A surface that mixes exposed nonpolar side chains with charged groups poses a double problem: a binder must cover the greasy parts without stranding polar atoms away from water. Proteinase inhibitor I78 from Streptomycetaceae presented such a site, with a loop carrying isoleucine, methionine and phenylalanine, a strand in which tryptophan lay among basic residues, and a helix bearing a glutamate.

The target sequence was: MAPDSAAPDSPQDDPERDDPERYVGLSSETAEQRAHARGWSTVRVLAPDAIITMEFLSGRLNLAVQDGTVVRCWKG

The starting binder, a nanobody (VHH), was: ELQLVESGGGLVQAGGSLTVSCAASGSTVSDLHMGWSRQAPGKERELVAEISIGGSTNYADTVKGRFTISRDNAKNTLYLQMNSLKPEDTAMYYCAALDFSPRTRTGEIYWGQGTQVTVSG

Residues were numbered sequentially along each chain, with no antibody numbering scheme. All structures and binding effects described here came from computation, and only experiments could confirm them. Each variant was built on and compared with the best design up to that point, called the reference.

The first substitution, I109F, replaced an isoleucine in the binder's CDR3 loop, whose contacts were unknown because the starting design could not be placed reliably on the target. The variant ranked better and became the reference. Phe109 lay against the target's Met54 and Phe56, where a flat aromatic ring probably offered a better match than a branched aliphatic group.

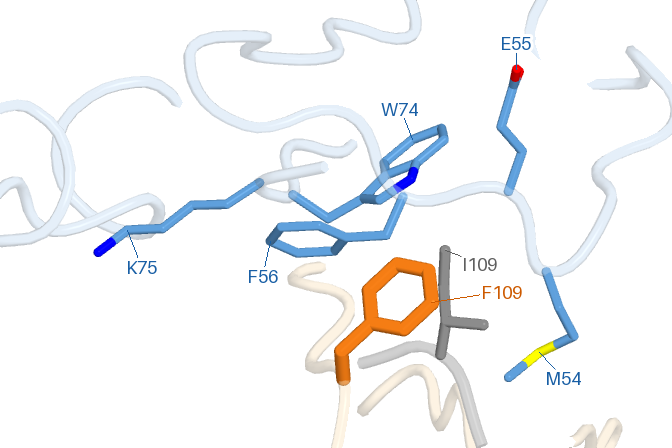
I109F is shown with the old side chain in gray, the new one in orange and target residues, including Met54 and Phe56, in blue. Each close-up shows one of several predicted models, with close polar atoms joined by dashes; the text goes by what most predictions agree on, which may be fewer bonds.

H33Y/T104I/R105K/F109M altered four contacting residues. His33 had touched the target's Ile52, Thr53 and Met54, Thr104 its Glu21, and Phe109 its Met54 and Phe56, while Arg105 had met its Val24, Val71 and Arg72 and shared a backbone hydrogen bond with its Cys73. This variant scored far below the reference. No dependable complex emerged, and no single substitution could be blamed.

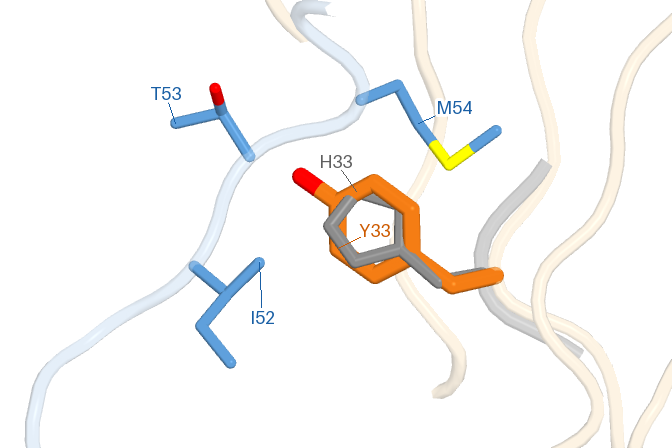
H33Y is laid onto the earlier design's pose, beside target Ile52, Thr53 and Met54.

F100V exchanged a CDR3 phenylalanine that had rested against target Ile52, Arg72 and Trp74. The change was predicted to diminish binding, and it left the binder's placement uncertain. Valine was probably too short to bridge the target's loop and strand as the ring had done.

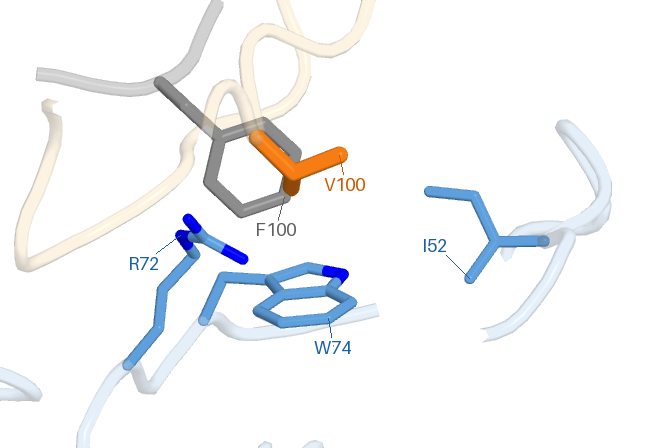
F100V is shown with target Ile52, Arg72 and Trp74.

H33I/E50N/A96Y/R105Y spanned all three CDRs. Besides His33 at the target's loop and Arg105 at its strand, it replaced Ala96, which grazed target Met54, and Glu50, which lay against Thr53 and Met54 and hydrogen-bonded to the latter's backbone. The variant ranked far worse and had no reliable binding geometry. Lost hydrogen bonding and crowding near Met54 were both plausible, but could not be separated.

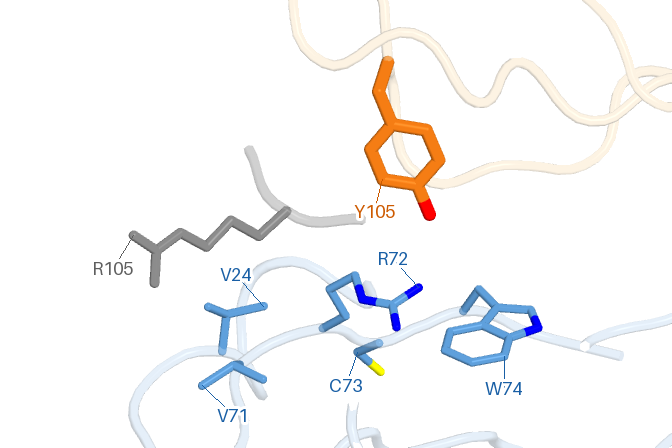
R105Y is laid onto the earlier design's pose, near target Val24 and Val71 through Trp74.

R105W changed only the CDR3 arginine that had touched target Val24, Val71 and Arg72. It was expected to enhance affinity and was carried forward. Trp105 kept the backbone hydrogen bond to Cys73 and the packing on Arg72, though it lost both valine contacts. An indole may have suited the target's positively charged arginine better than a second positive side chain did in this setting.

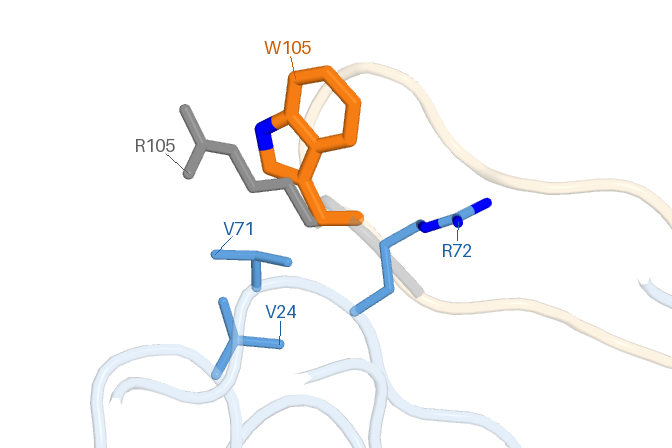
R105W is shown with target Val24, Val71 and Arg72.

In H33Y/T104S/W105R/F109I, the outgoing His33 had contacted target Thr53 and Met54, Thr104 had met Glu21, Trp105 the strand, and Phe109 the loop. The result was a much poorer predicted binder with no settled position on the target. It undid both earlier gains, which probably contributed, although the other two substitutions may also have mattered.

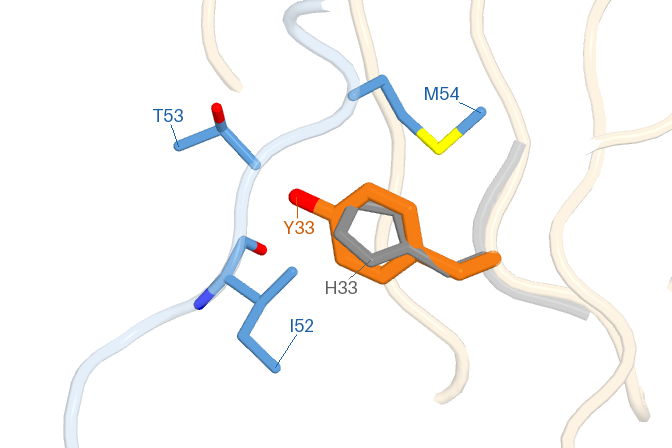
H33Y from this variant is overlaid on the earlier pose, with target Ile52, Thr53 and Met54.

F109H put an imidazole in place of the binder's phenyl ring against target Met54 and Phe56. It ranked far worse, and its contacts could not be assigned with confidence. Aromatic character alone was evidently insufficient, perhaps because the smaller, more polar histidine was costly to remove from water.

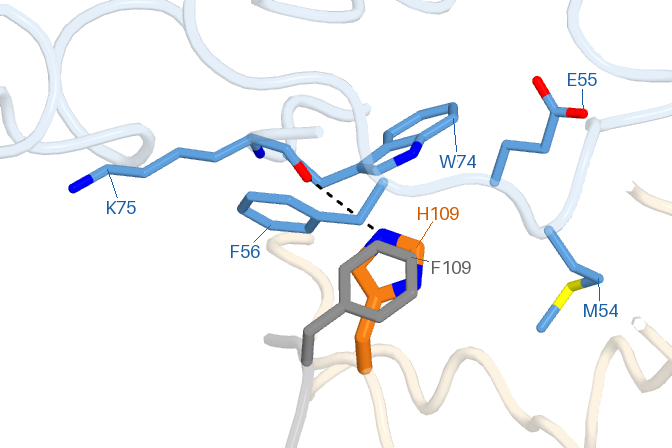
F109H is shown near target Met54, Phe56 and Trp74.

S52N enlarged a CDR2 serine that had made no persistent contact with the target. The substitution was expected to reduce affinity greatly, and no trustworthy pose was found. The contacts did not explain this result.

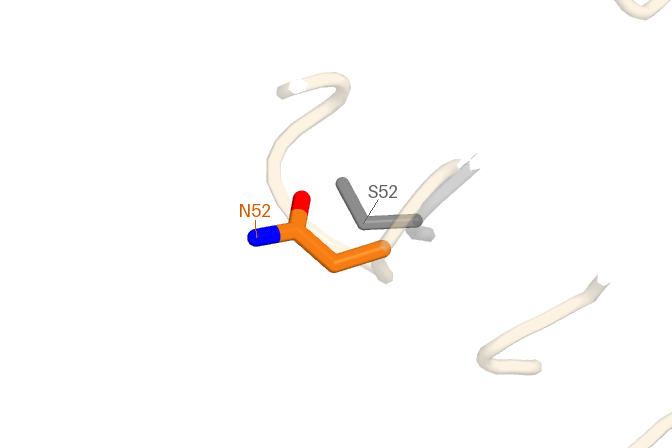
S52N is shown with no target residue close enough to be drawn.

T106I replaced a CDR3 threonine that had sat against Pro20 and Glu21 in the target's helix. This variant scored far below the reference and could not be positioned reliably. Isoleucine retained the branching of threonine, so the likely trouble was its added bulk or the loss of a hydroxyl beside a charged residue.

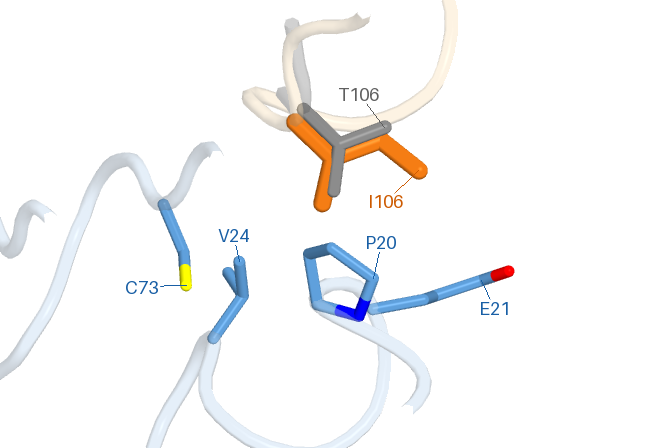
T106I is shown with target Pro20, Glu21, Val24 and Cys73.

With L98F, a ring succeeded the CDR3 leucine that had leaned on target Met54. Binding was predicted to diminish sharply, and the arrangement of the complex became unclear. Several binder residues already surrounded that methionine, and there may have been little room for a larger, more rigid side chain.

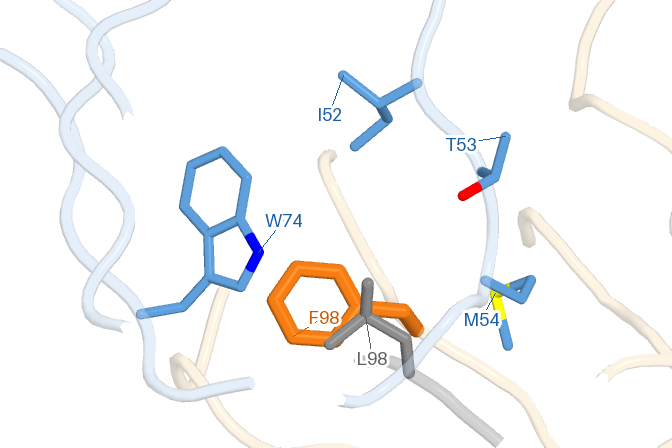
L98F is shown with target Ile52, Thr53, Met54 and Trp74.

T106L introduced leucine where the binder's threonine had touched target Pro20 and Glu21. It ranked far worse, again without a dependable pose. Since two differently branched isomers fared alike, size or lack of polarity seemed a likelier cause than the position of the branch.

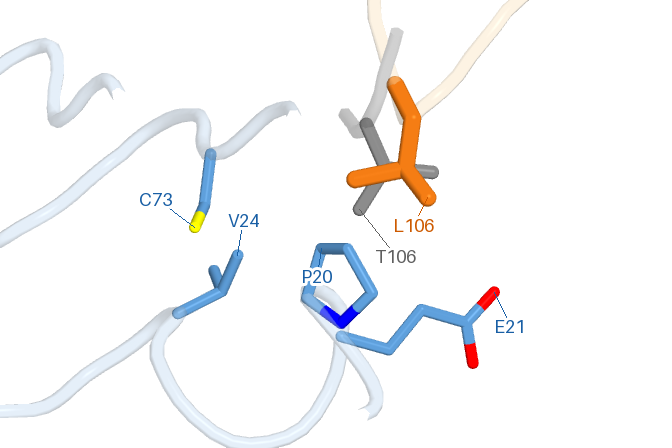
T106L is shown with target Pro20, Glu21, Val24 and Cys73.

W105Y substituted a phenol for the binder's indole on target Arg72. The variant was a poorer predicted binder. Tyr105 kept the Arg72 contact and the backbone bond to Cys73, and also reached Val24. Elsewhere, binder His33 left target Thr53 to touch Ile52 and hydrogen-bond to its backbone, while binder Trp111 lost contact with Phe56. The smaller ring may have covered Arg72 less well, though these wider shifts clouded the explanation.

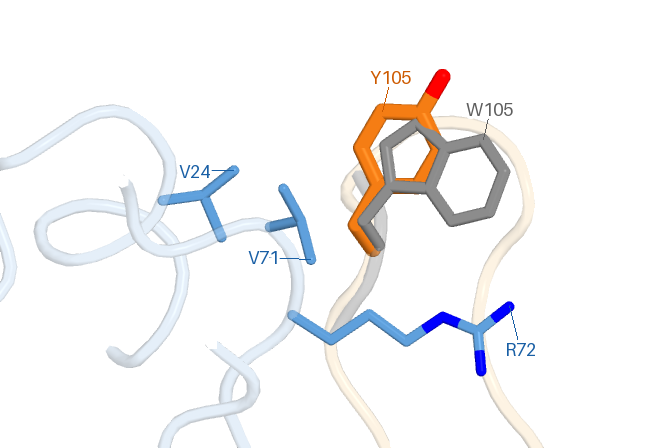
W105Y is shown with target Val24, Val71 and Arg72.

F100L/W105R/G107A/F109Y was confined to CDR3. Phe100 had bridged target Ile52, Arg72 and Trp74, Trp105 had covered Arg72, Gly107 had shared a backbone hydrogen bond with Cys73, and Phe109 had lain on Met54 and Phe56. The combination scored below the reference.

Leu100 kept Ile52 and Trp74 but traded its packing on Arg72 for a hydrogen bond from its own backbone. Arg105 touched Val24 and retained the Cys73 bond, whereas Ala107 lost its bond to Cys73 and met Trp74. Tyr109 added a hydrogen bond to the target's Glu55 backbone. Binder Ser101 and Thr104 also bonded to Arg72, the latter leaving Glu21. The new hydrogen bonds apparently did not repay the lost packing and backbone pairing, although no substitution was isolated.

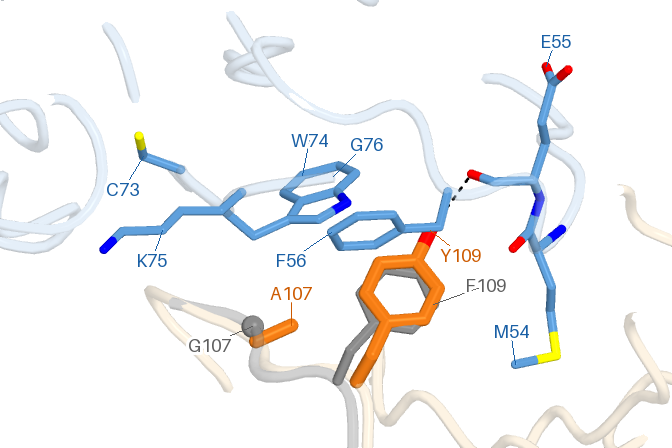
F109Y and G107A are shown near target Met54 through Phe56 and Cys73 through Gly76.

M34Q/G35P/T106P/F109W changed two CDR1 residues that had only brushed target Met54, along with Thr106 at the target's helix and Phe109 at its loop. A large reduction in affinity was expected, and no clear binding mode remained. Two prolines could have distorted the binder's backbone, but their effect was confounded with that of the other changes.

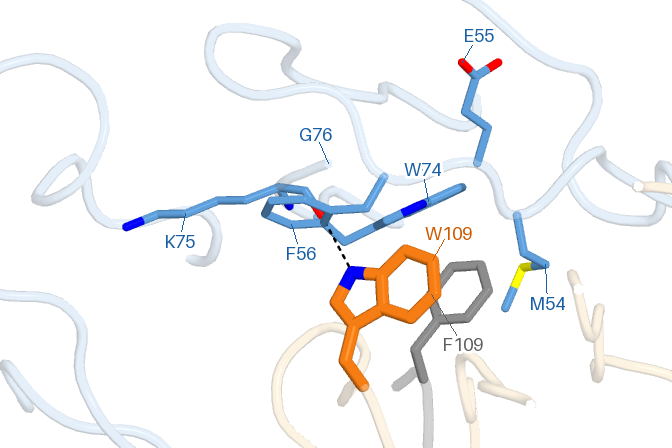
F109W is shown near target Met54, Phe56 and Trp74.

L98M/T104F/G107Y/F109L replaced the binder's Leu98 and Phe109 at target Met54, Thr104 at Glu21, and the glycine paired with Cys73. The variant ranked far worse and yielded no credible complex. A bulky residue at position 107 might have disrupted the backbone pairing, though any of the four substitutions could have contributed.

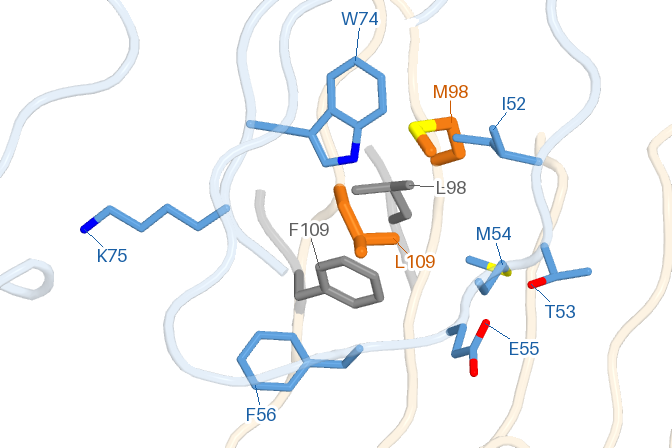
F109L and L98M are shown near target Ile52 through Phe56, Trp74 and Lys75.

G35Y placed tyrosine at a CDR1 glycine in marginal contact with target Met54. It scored far below the reference, with its placement unresolved. The absence of a side chain here probably left space needed by the methionine or by neighboring binder residues.

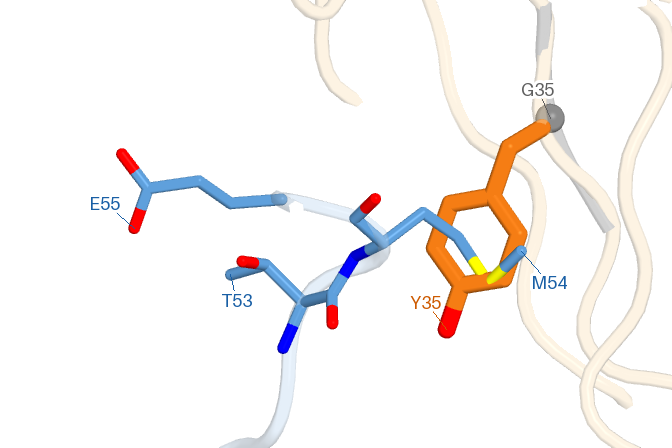
G35Y is laid onto the earlier design's pose, beside target Thr53, Met54 and Glu55.

H33Q/S56R/D99M/W105R replaced His33, which had touched target Thr53 and Met54, and Trp105, which had covered Arg72, together with the binder's Ser56 and Asp99, neither in lasting contact with the target. The set was predicted to boost binding greatly, and all four substitutions passed into the reference.

Gln33 hydrogen-bonded to the backbone of target Ile52 while resting on Met54. Arg56 just reached target Ile51, Met99 made no stable contact, and Arg105 lay against Val24 and Arg72 with the Cys73 backbone bond intact. A flexible amide may have suited the loop's exposed backbone, and the binder's more positive charge may have suited an acidic target, but the credit could not be divided. In particular, the result did not show that arginine had become preferable to tryptophan at position 105.

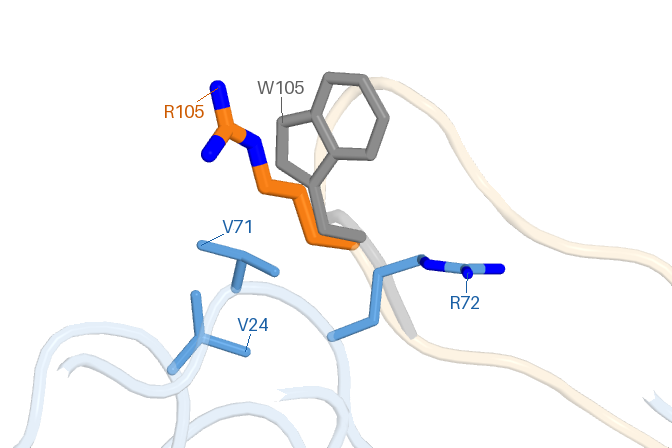
W105R is shown with target Val24, Val71 and Arg72.

A96F enlarged the CDR3 alanine that had skimmed target Met54. The variant ranked far worse than the new reference. Phe96 pressed on Met54, binder Arg56 settled against Ile51, and Leu98 reached the target's Trp74. These added contacts did not account for the decline, which may have reflected crowding around the methionine.

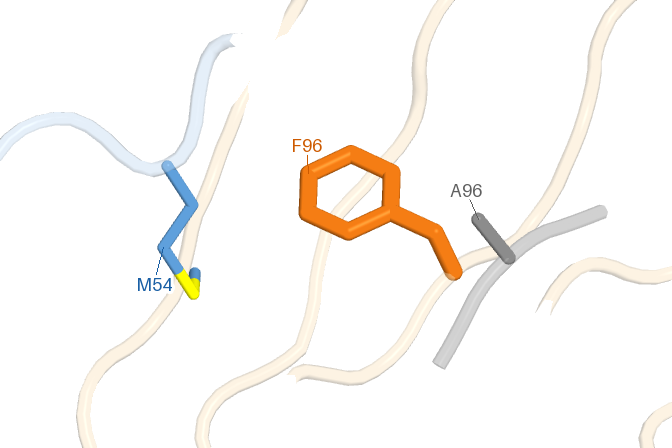
A96F is shown with target Met54.

E50T shortened the CDR2 glutamate that had lain along target Thr53 and Met54 and hydrogen-bonded to the Met54 backbone. This was a far poorer predicted binder. Thr50 made only glancing contacts with Ile51, Ile52 and Met54. Binder Gln33 lost its hydrogen bond, and both it and Leu47 moved off Met54, toward Ile52 and Thr53 respectively, although Ala96 drew closer to the methionine. Threonine was probably too short to reach the backbone and hold the loop in register.

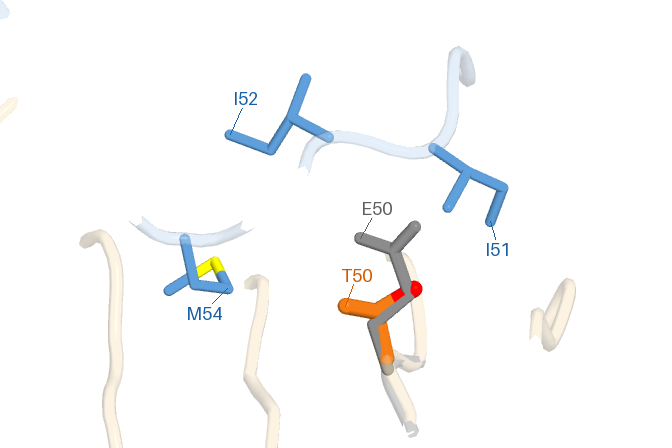
E50T is shown with the old binder laid onto the new pose, near target Ile51, Ile52 and Met54.

The best design overall was therefore the H33Q/S56R/D99M/W105R variant. Because position 105 had returned to arginine, it differed from the start by H33Q/S56R/D99M/I109F. It ranked far better than the starting nanobody, and its interface was predicted with confidence.

Its sequence was: ELQLVESGGGLVQAGGSLTVSCAASGSTVSDLQMGWSRQAPGKERELVAEISIGGRTNYADTVKGRFTISRDNAKNTLYLQMNSLKPEDTAMYYCAALMFSPRTRTGEFYWGQGTQVTVSG

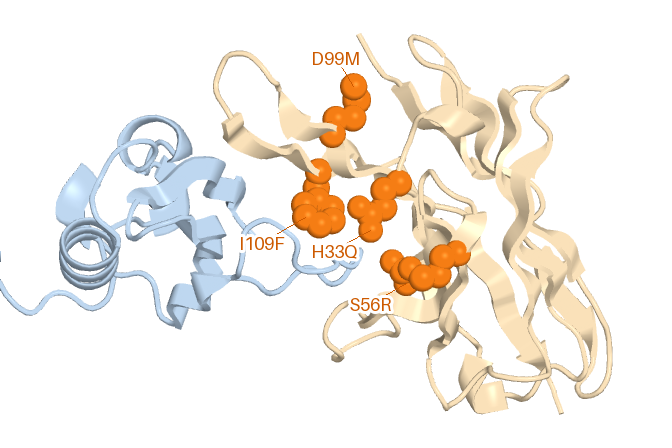
The whole final complex is shown with the target in pale blue, the binder in pale orange and the side chains that differ from the start as orange spheres.

Taken together, the predictions favored a binder that surrounded the target's Met54 and satisfied the backbone of its loop. Phenylalanine at binder position 109 covered Met54 and Phe56, supported by Leu98 and the framework residues Leu47 and Trp111. Long polar side chains supplied the hydrogen bonds, Glu50 to the backbone of Met54 and Gln33 to that of Ile52, although only the glutamate was tested by a single substitution.

Along the target's strand, the models favored a large aromatic residue at binder position 100, spanning Ile52, Arg72 and Trp74, and backbone pairing with Cys73 through position 105 and Gly107. That pairing tolerated arginine, tryptophan or tyrosine at 105, with tryptophan ahead in direct comparisons and arginine present in the best design. Small polar threonines at 104 and 106 faced the target's helix.

The predictions disfavored aromatic bulk at binder positions 35, 96 and 98, shorter side chains at 50 and 100, histidine at 109, larger aliphatic residues at 106 and, for unexplained reasons, asparagine at 52. Extra contacts alone did not improve predicted binding, which appeared to depend more on an uncrowded fit around the methionine and on intact hydrogen bonds to the target's backbone.